The target is the ribosomal silencing factor RsfS from Bacillota.

Target sequence: METKELTQKICEILDFKKAEDITVMDVAELTVIAENFVVATGLNTQHVNSLAENLEDELAKIGVEPIRTEGMREGRWAVLDYGSVIVHIFNDETRLLYSLDKLWGRADNVTKFGRE

Starting antibody Fv, numbered sequentially along each chain: VH: QITLKESGPTLVKPTQTLTLTCTVSGFTSYFDFDHWIRQPPGKALEWLGVIAQEGQTDYNAAFMSRLTITKDNSKNQVVLTMNNMDPVDTATYYCARTTMEIFALEYWGQGTLVTVSS VL: DIQMTQSPSSLSASVGDRVTITCKASQDIKINLAWYQQKPGKAPKLLIYDASKRATGVPDRFSGSGYGTDFTFTISSLQPEDIATYFCQQSLQIPLTFGQGTKLEIK

In silico complex, binder last:
Amino acid sequence: METKELTQKICEILDFKKAEDITVMDVAELTVIAENFVVATGLNTQHVNSLAENLEDELAKIGVEPIRTEGMREGRWAVLDYGSVIVHIFNDETRLLYSLDKLWGRADNVTKFGRE
Amino acid sequence: QITLKESGPTLVKPTQTLTLTCTVSGFTSYFDFDHWIRQPPGKALEWLGVIAQEGQTDYNAAFMSRLTITKDNSKNQVVLTMNNMDPVDTATYYCARTTMEIFALEYWGQGTLVTVSS
Amino acid sequence: DIQMTQSPSSLSASVGDRVTITCKASQDIKINLAWYQQKPGKAPKLLIYDASKRATGVPDRFSGSGYGTDFTFTISSLQPEDIATYFCQQSLQIPLTFGQGTKLEIK
């Protein structure tokens, strides 16, 4: 699946499951580990865990499996590595602490999903 | 299995630049964060800054004008550079690591005492 | 910056005693608090993270609780090897900030 198509599907699944502040970062020129990051916020630890599980389950239905996952049970920061796209699901305070938006984001490489 | 070790000069003259190196051995996830933290004699710990594995940094605003943290992943090294040292900067300097699994300062180096005096 | 205030600043207790140390944050930090043990001349050792979770290998006698601004660290039955300084640290926002510490001595 192409990076752009995969990114769009991930954002749609997370949005349907009520993730907040879904952000796409084009990181292809900043790192070799992925082309895009998708970053989203869960409301609490249970929501972070369910977002991660539901995303994995929905993508599995179309034959898309992660290369690796981390943090799937802690509810602070879950990572799902799909190769060209890495998904980061945080609780609110953990997202702000190290601020992937700040560390990896610039005005020209960040797109908010679902904002007008 | 993860170990961190600080190295560098133990005596620095006022106005000189301090360079400390933290050598990390063992497994590293690319979402681990490495920190520099210092402890002046008899005082509380002071957080200086953090670096992500890809080299992105954030700093304590109180130090950011003279502080740089860099990484050399080929040597597994995290480097602290602090300009314009003053006797009040005398402290034990630690490197430490936060992992995604335990989102706290889980691993610490042994620390190195840096004395700033004439 | 979030200020962390510990009490007491020092404490003396007998082996077998229950020891309680408190930590107060200057603003709501939810559960974003850790407790460390530091013996003289040594690096800090993580004991408790996320306010109440024990780090790997930490004995059951060490526990933590709290939410928001008020946090408690407890040693249920003090042992001779527990002589150390204990301090809290908030992880809600940078700069990470630490309590001034509680020096624990055994009578």

All structures and outcomes here come from computation, and none has been measured.

The first mutant is VH S29K+F103V. In the starting design, VH S29 hydrogen-bonds to target E70, while VH F103, in CDR-H3, lies against target R76, W77, T94, L97 and Y98. On this prediction, the pair would make binding weaker, and the start remains the incumbent. The lysine forms a salt bridge with E70, but the valine reaches only R76 and Y98. The lost ring probably costs more than the charge pair returns, though the two replacements are not separated.

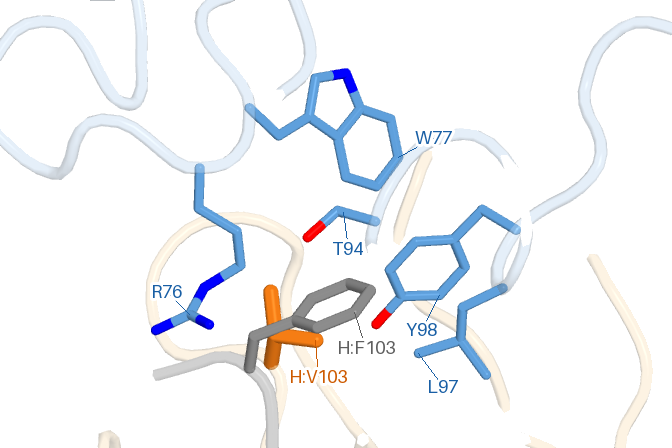
VH F103V beside target R76, W77, T94, L97 and Y98, with the old side chain gray, the new one orange and target residues blue. Dashes in these pictures mark polar contacts in a single prediction; the text follows the consensus of the predictions, so the two can differ.

In VH M100H + VL I94P, the outgoing methionine rests on target E70, W77 and V79, and the isoleucine, in CDR-L3, on target L97. Predicted binding deteriorates, so neither is kept. Neither new side chain can be placed reliably. Histidine may be too polar for a largely hydrophobic patch, or proline may distort its loop.

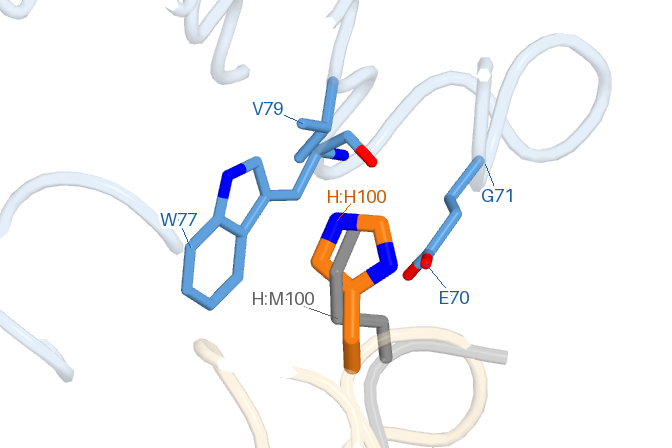
VH M100H with target E70, G71, W77 and V79.

VH F31N changes a single CDR-H1 residue, whose ring sits among target I33, W77, V79, I86 and H88. The predicted outcome is a large loss of affinity. The asparagine's position is uncertain, but a small polar amide seems a poor substitute for a ring that covers mostly nonpolar side chains on the target's strands.

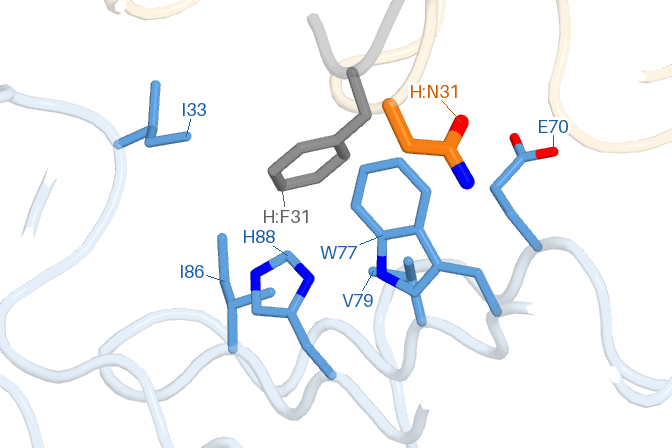
VH F31N among target I33, E70, W77, V79, I86 and H88.

Next comes VH F33I + VL K30N. The phenylalanine contacts target W77 and Y98, and the lysine, in CDR-L1, makes a salt bridge with target E93. By this calculation, the replacements would make binding much weaker. The model leaves both new residues unresolved, so lost aromatic packing, the lost charge or both could be responsible.

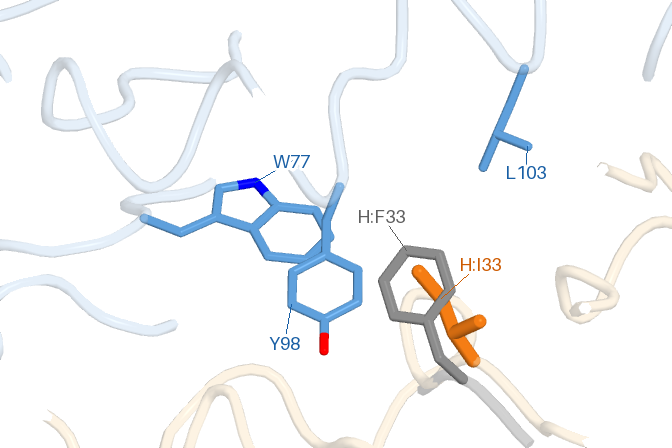
VH F33I near target W77, Y98 and L103.

VH H35R replaces a CDR-H1 histidine that both leans on target Y98 and hydrogen-bonds to it. Modelled binding deteriorates sharply. There is no dependable geometry for the arginine; presumably a long, charged side chain cannot reproduce the fit of the compact ring against the tyrosine.

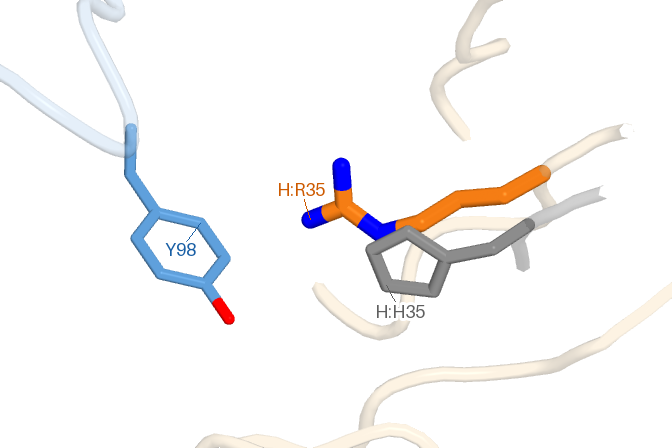
VH H35R next to target Y98.

VH E101Y+F103G alters CDR-H3 twice. The glutamate only grazes target E74, whereas the phenylalanine spans target R76, W77, T94, L97 and Y98. The expected result is a large drop in affinity, with neither new residue settling into a clear position. Glycine removes the whole side chain and may loosen the loop, and a new ring two positions away apparently does not compensate.

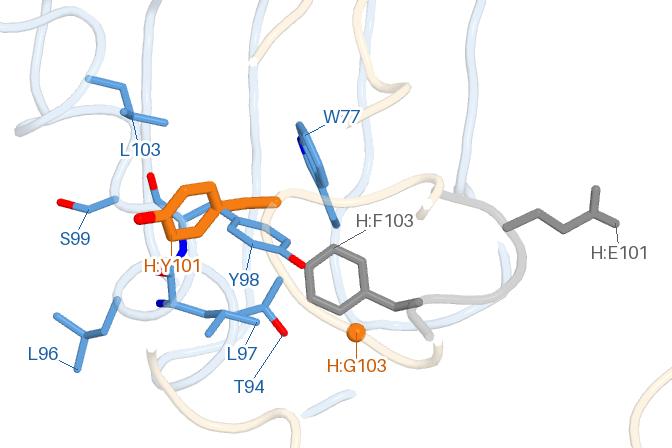
VH E101Y+F103G laid onto the earlier design's pose, with target residues including W77, T94, L97 and Y98.

In VL N32S+S91K, the original asparagine hydrogen-bonds to target R76 and E93, and the original serine, in CDR-L3, just brushes target L97. The prediction is that this pair would weaken binding greatly. The new contacts cannot be read with confidence. Serine may be too short to bridge both partners, and lysine may bring unwelcome positive charge near R76.

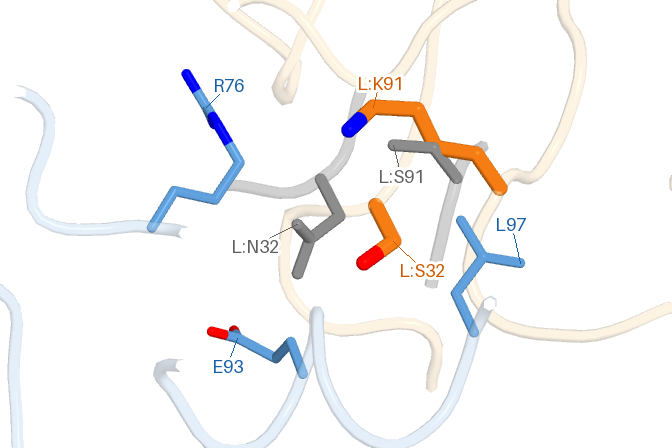
VL N32S+S91K with target R76, E93 and L97.

VH A52Y+E54G lies in CDR-H2, where the alanine has no consistent target contact and the glutamate rests against target W104. Computed binding deteriorates badly, and no trustworthy arrangement emerges for either replacement. The modest original contacts do not explain so large an effect, although crowding by tyrosine or a more mobile loop might.

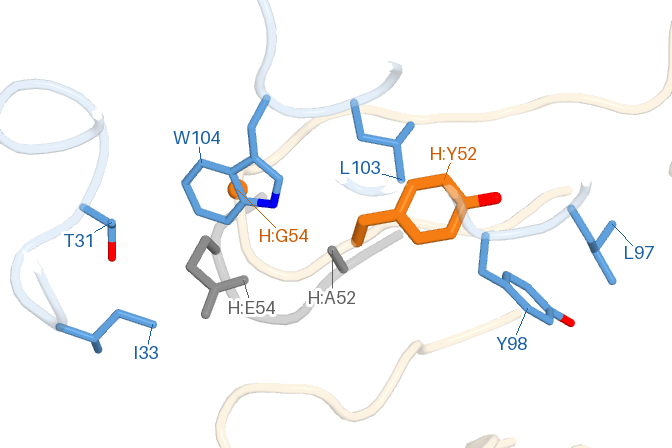
VH A52Y+E54G with target T31, I33, L97, Y98, L103 and W104.

VH H35Y + VL N32F puts larger rings at two hydrogen-bonding positions, the first facing target Y98 and the second target R76 and E93. The predicted outcome is a large loss of affinity, and the start is still the incumbent. Neither ring is placed with any certainty. Phenylalanine cannot make the amide's hydrogen bonds, and tyrosine, like arginine before it, may be too big for VH position 35.

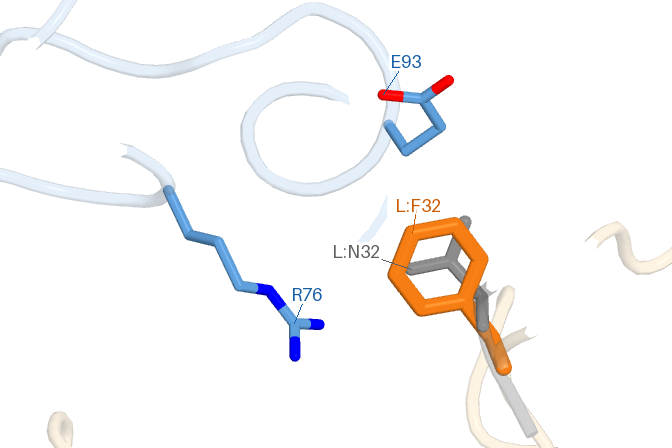
VL N32F beside target R76 and E93.

The next mutant is VH F31W + VL S91D. The phenylalanine contacts target I33, W77, V79, I86 and H88, while the serine hardly reaches target L97. On this prediction, the pair would make binding stronger, and it becomes the incumbent. Tryptophan keeps the old ring's partners and adds target F37, and VH Y30 gains a hydrogen bond to target T31. The aspartate remains marginal; meanwhile VL N32 loses its hydrogen bond to target R76, and VL K53 comes close to that arginine's like charge. Fuller coverage by the larger ring is the likelier source of the gain, though it is not isolated here.

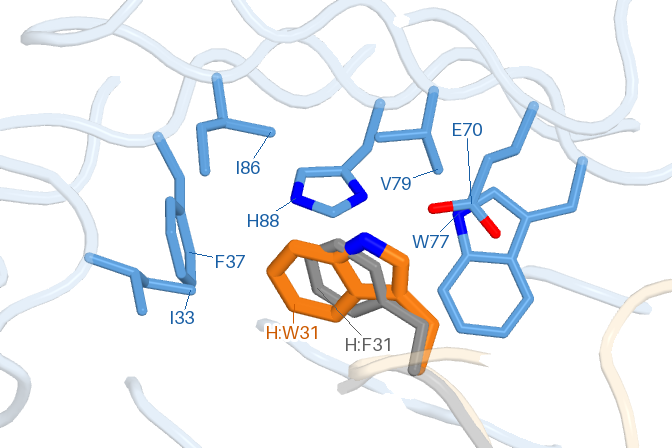
VH F31W among target I33, F37, E70, W77, V79, I86 and H88.

VH W31F + VL Q93G exchanges that tryptophan, with its reach to target F37, together with a CDR-L3 glutamine that skims target L97. Predicted binding deteriorates, and the incumbent stands. Phenylalanine misses target F37 and V79, and the hydrogen bonds from VH S29 to target E70 and from VH Y30 to target T31 disappear. Glycine still skims L97. This fits a preference for the larger ring, although added flexibility in CDR-L3 could contribute.

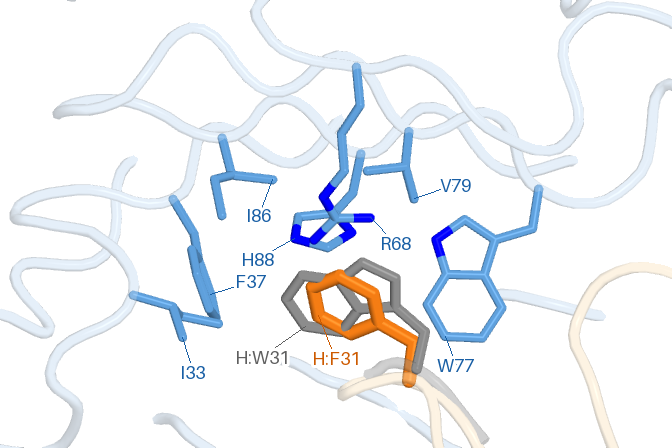
VH W31F with target residues including I33, F37, W77, V79, I86 and H88.

VL D91Y replaces only the aspartate, which has a glancing contact with target L97. The computed outcome is a gain of affinity, and this mutant takes over as incumbent. The tyrosine touches target R76 and L97 only lightly, so direct packing explains little. However, VL N32 recovers its hydrogen bond to R76, and VL K53 no longer sits close to that arginine. Exchanging a carboxylate for a neutral ring may let R76 settle more favorably among its partners.

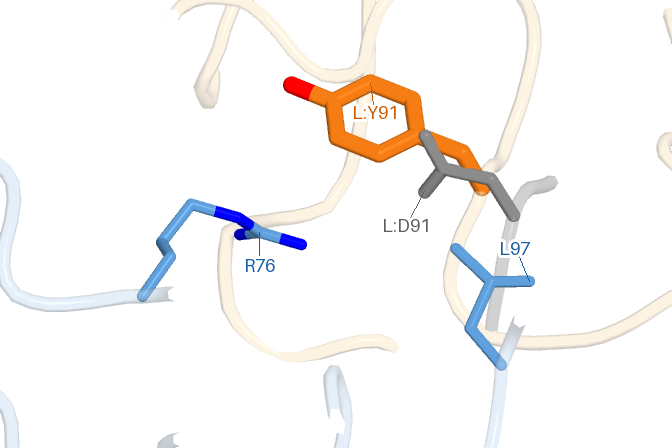
VL D91Y near target R76 and L97.

VH M100G+F103V shortens two CDR-H3 side chains. In the incumbent, the methionine covers target E70, W77 and V79, and the phenylalanine target W77, T94, L97 and Y98. As modelled, the pair would make binding weaker, and it is dropped. Glycine scarcely meets W77, and valine contacts only target R76. Contacts appear elsewhere, including VH W31 with target W104, but they seem insufficient to replace the hydrophobic packing around W77.

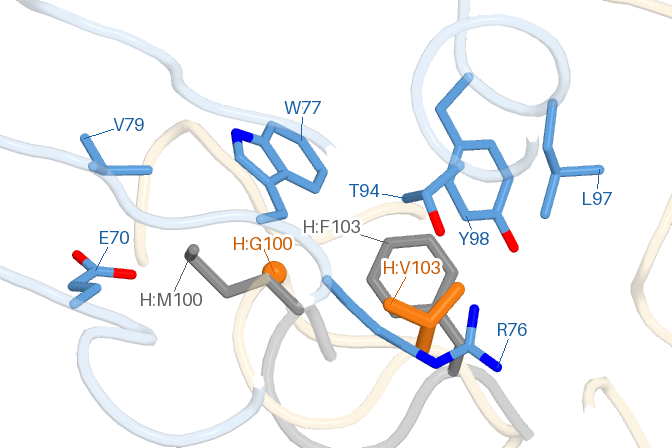
VH M100G+F103V with target E70, R76, W77, V79, T94, L97 and Y98.

VH Y30L+W31F changes neighbors in CDR-H1. The tyrosine hydrogen-bonds to target T31 and lies on target I33, and the tryptophan contacts target I33, F37, W77, V79, I86 and H88. Binding is expected to deteriorate, so the incumbent stays. Leucine holds I33 without the hydrogen bond, and phenylalanine retains only W77, V79 and H88. Both returns to phenylalanine thus point toward tryptophan, although each comes with a second replacement.

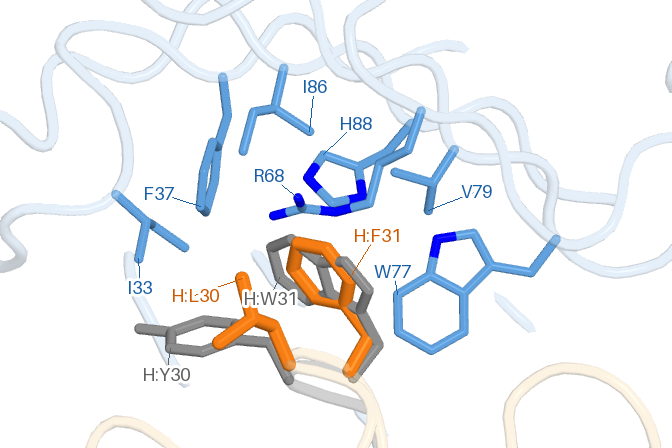
VH Y30L+W31F with target residues including I33, F37, W77, V79, I86 and H88.

In VH D58L+M100I, the CDR-H2 aspartate being replaced forms a salt bridge with target K102, and the methionine sits on target E70, W77 and V79. The predicted outcome is a gain of affinity, and both replacements enter the incumbent. Leucine gives up the salt bridge but lies against target Y98, K102 and L103, while isoleucine keeps the methionine's partners. VH W31 also reaches target W104, though VL D50 now sits near the like charge of target E74. Broader nonpolar contact plausibly outweighs a charge pair that must compete with water, but the less flexible isoleucine may help too.

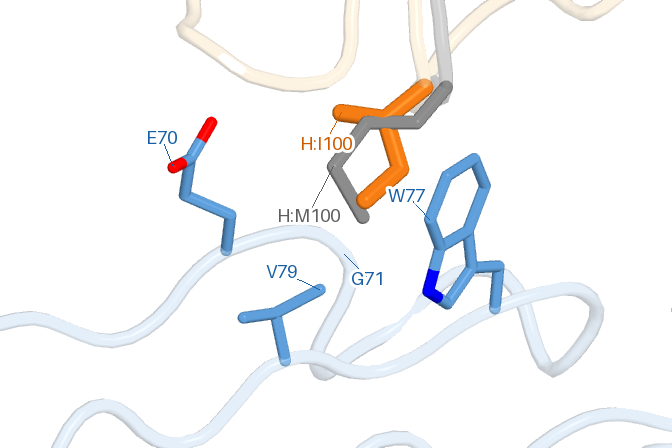
VH M100I beside target E70, G71, W77 and V79.

VH Y30F removes the hydroxyl from the tyrosine that hydrogen-bonds to target T31 and rests on target I33. On this prediction, binding would be about the same, and the incumbent keeps its tyrosine. Phenylalanine loses the hydrogen bond, holds I33 and picks up target W104. Either that bond is worth little or the new packing offsets its loss.

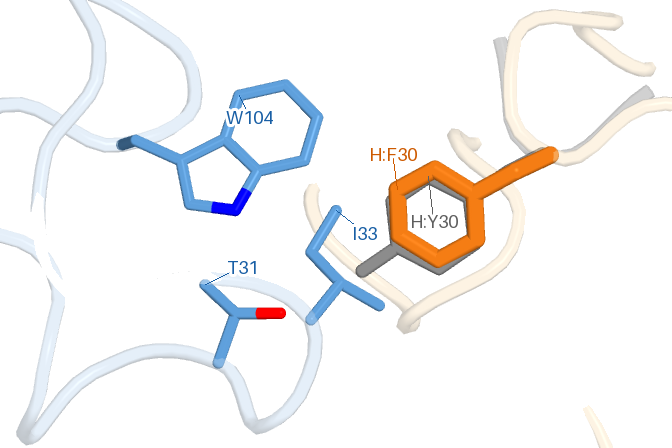
VH Y30F with target T31, I33 and W104.

The best design overall is VH F31W+D58L+M100I + VL S91Y. It is predicted to bind far better than the start, and its interface is modelled with confidence.

Final sequence: VH: QITLKESGPTLVKPTQTLTLTCTVSGFTSYWDFDHWIRQPPGKALEWLGVIAQEGQTLYNAAFMSRLTITKDNSKNQVVLTMNNMDPVDTATYYCARTTIEIFALEYWGQGTLVTVSS VL: DIQMTQSPSSLSASVGDRVTITCKASQDIKINLAWYQQKPGKAPKLLIYDASKRATGVPDRFSGSGYGTDFTFTISSLQPEDIATYFCQQYLQIPLTFGQGTKLEIK

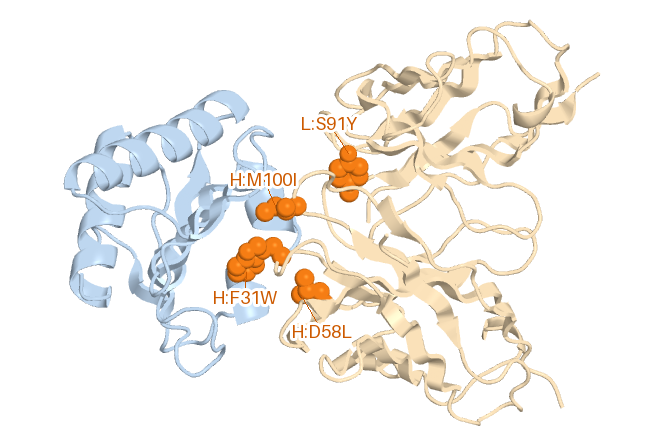
The whole final complex, with the target pale blue, the binder pale orange and the side chains that differ from the start as orange spheres.

Against RsfS, the predictions favor generous hydrophobic coverage around target W77 and Y98. VH position 31 prefers a large aromatic side chain, with tryptophan reaching across the target's strands to F37. VH F103 bridges W77 and the region from target T94 to Y98, and VH F33 contacts both aromatic residues; every mutant that replaces either fares worse, though always with a second change. Aliphatic side chains appear to suit VH position 100, over target W77 and V79, and VH position 58, beside target K102 and L103.

Around this core, the predictions favor keeping the compact VH H35 against target Y98, along with the polar network in which VL K30, N32, D50 and K53 meet target E93, R76 and E74. VL position 91 does better with tyrosine than with aspartate, and VH position 30 accepts tyrosine or phenylalanine. The clearest things to avoid are a small polar residue at VH position 31 and arginine at VH position 35. On the less direct evidence of paired replacements, the predictions also disfavor shrinking the CDR-H3 side chains and putting glycine or proline into the contacting loops.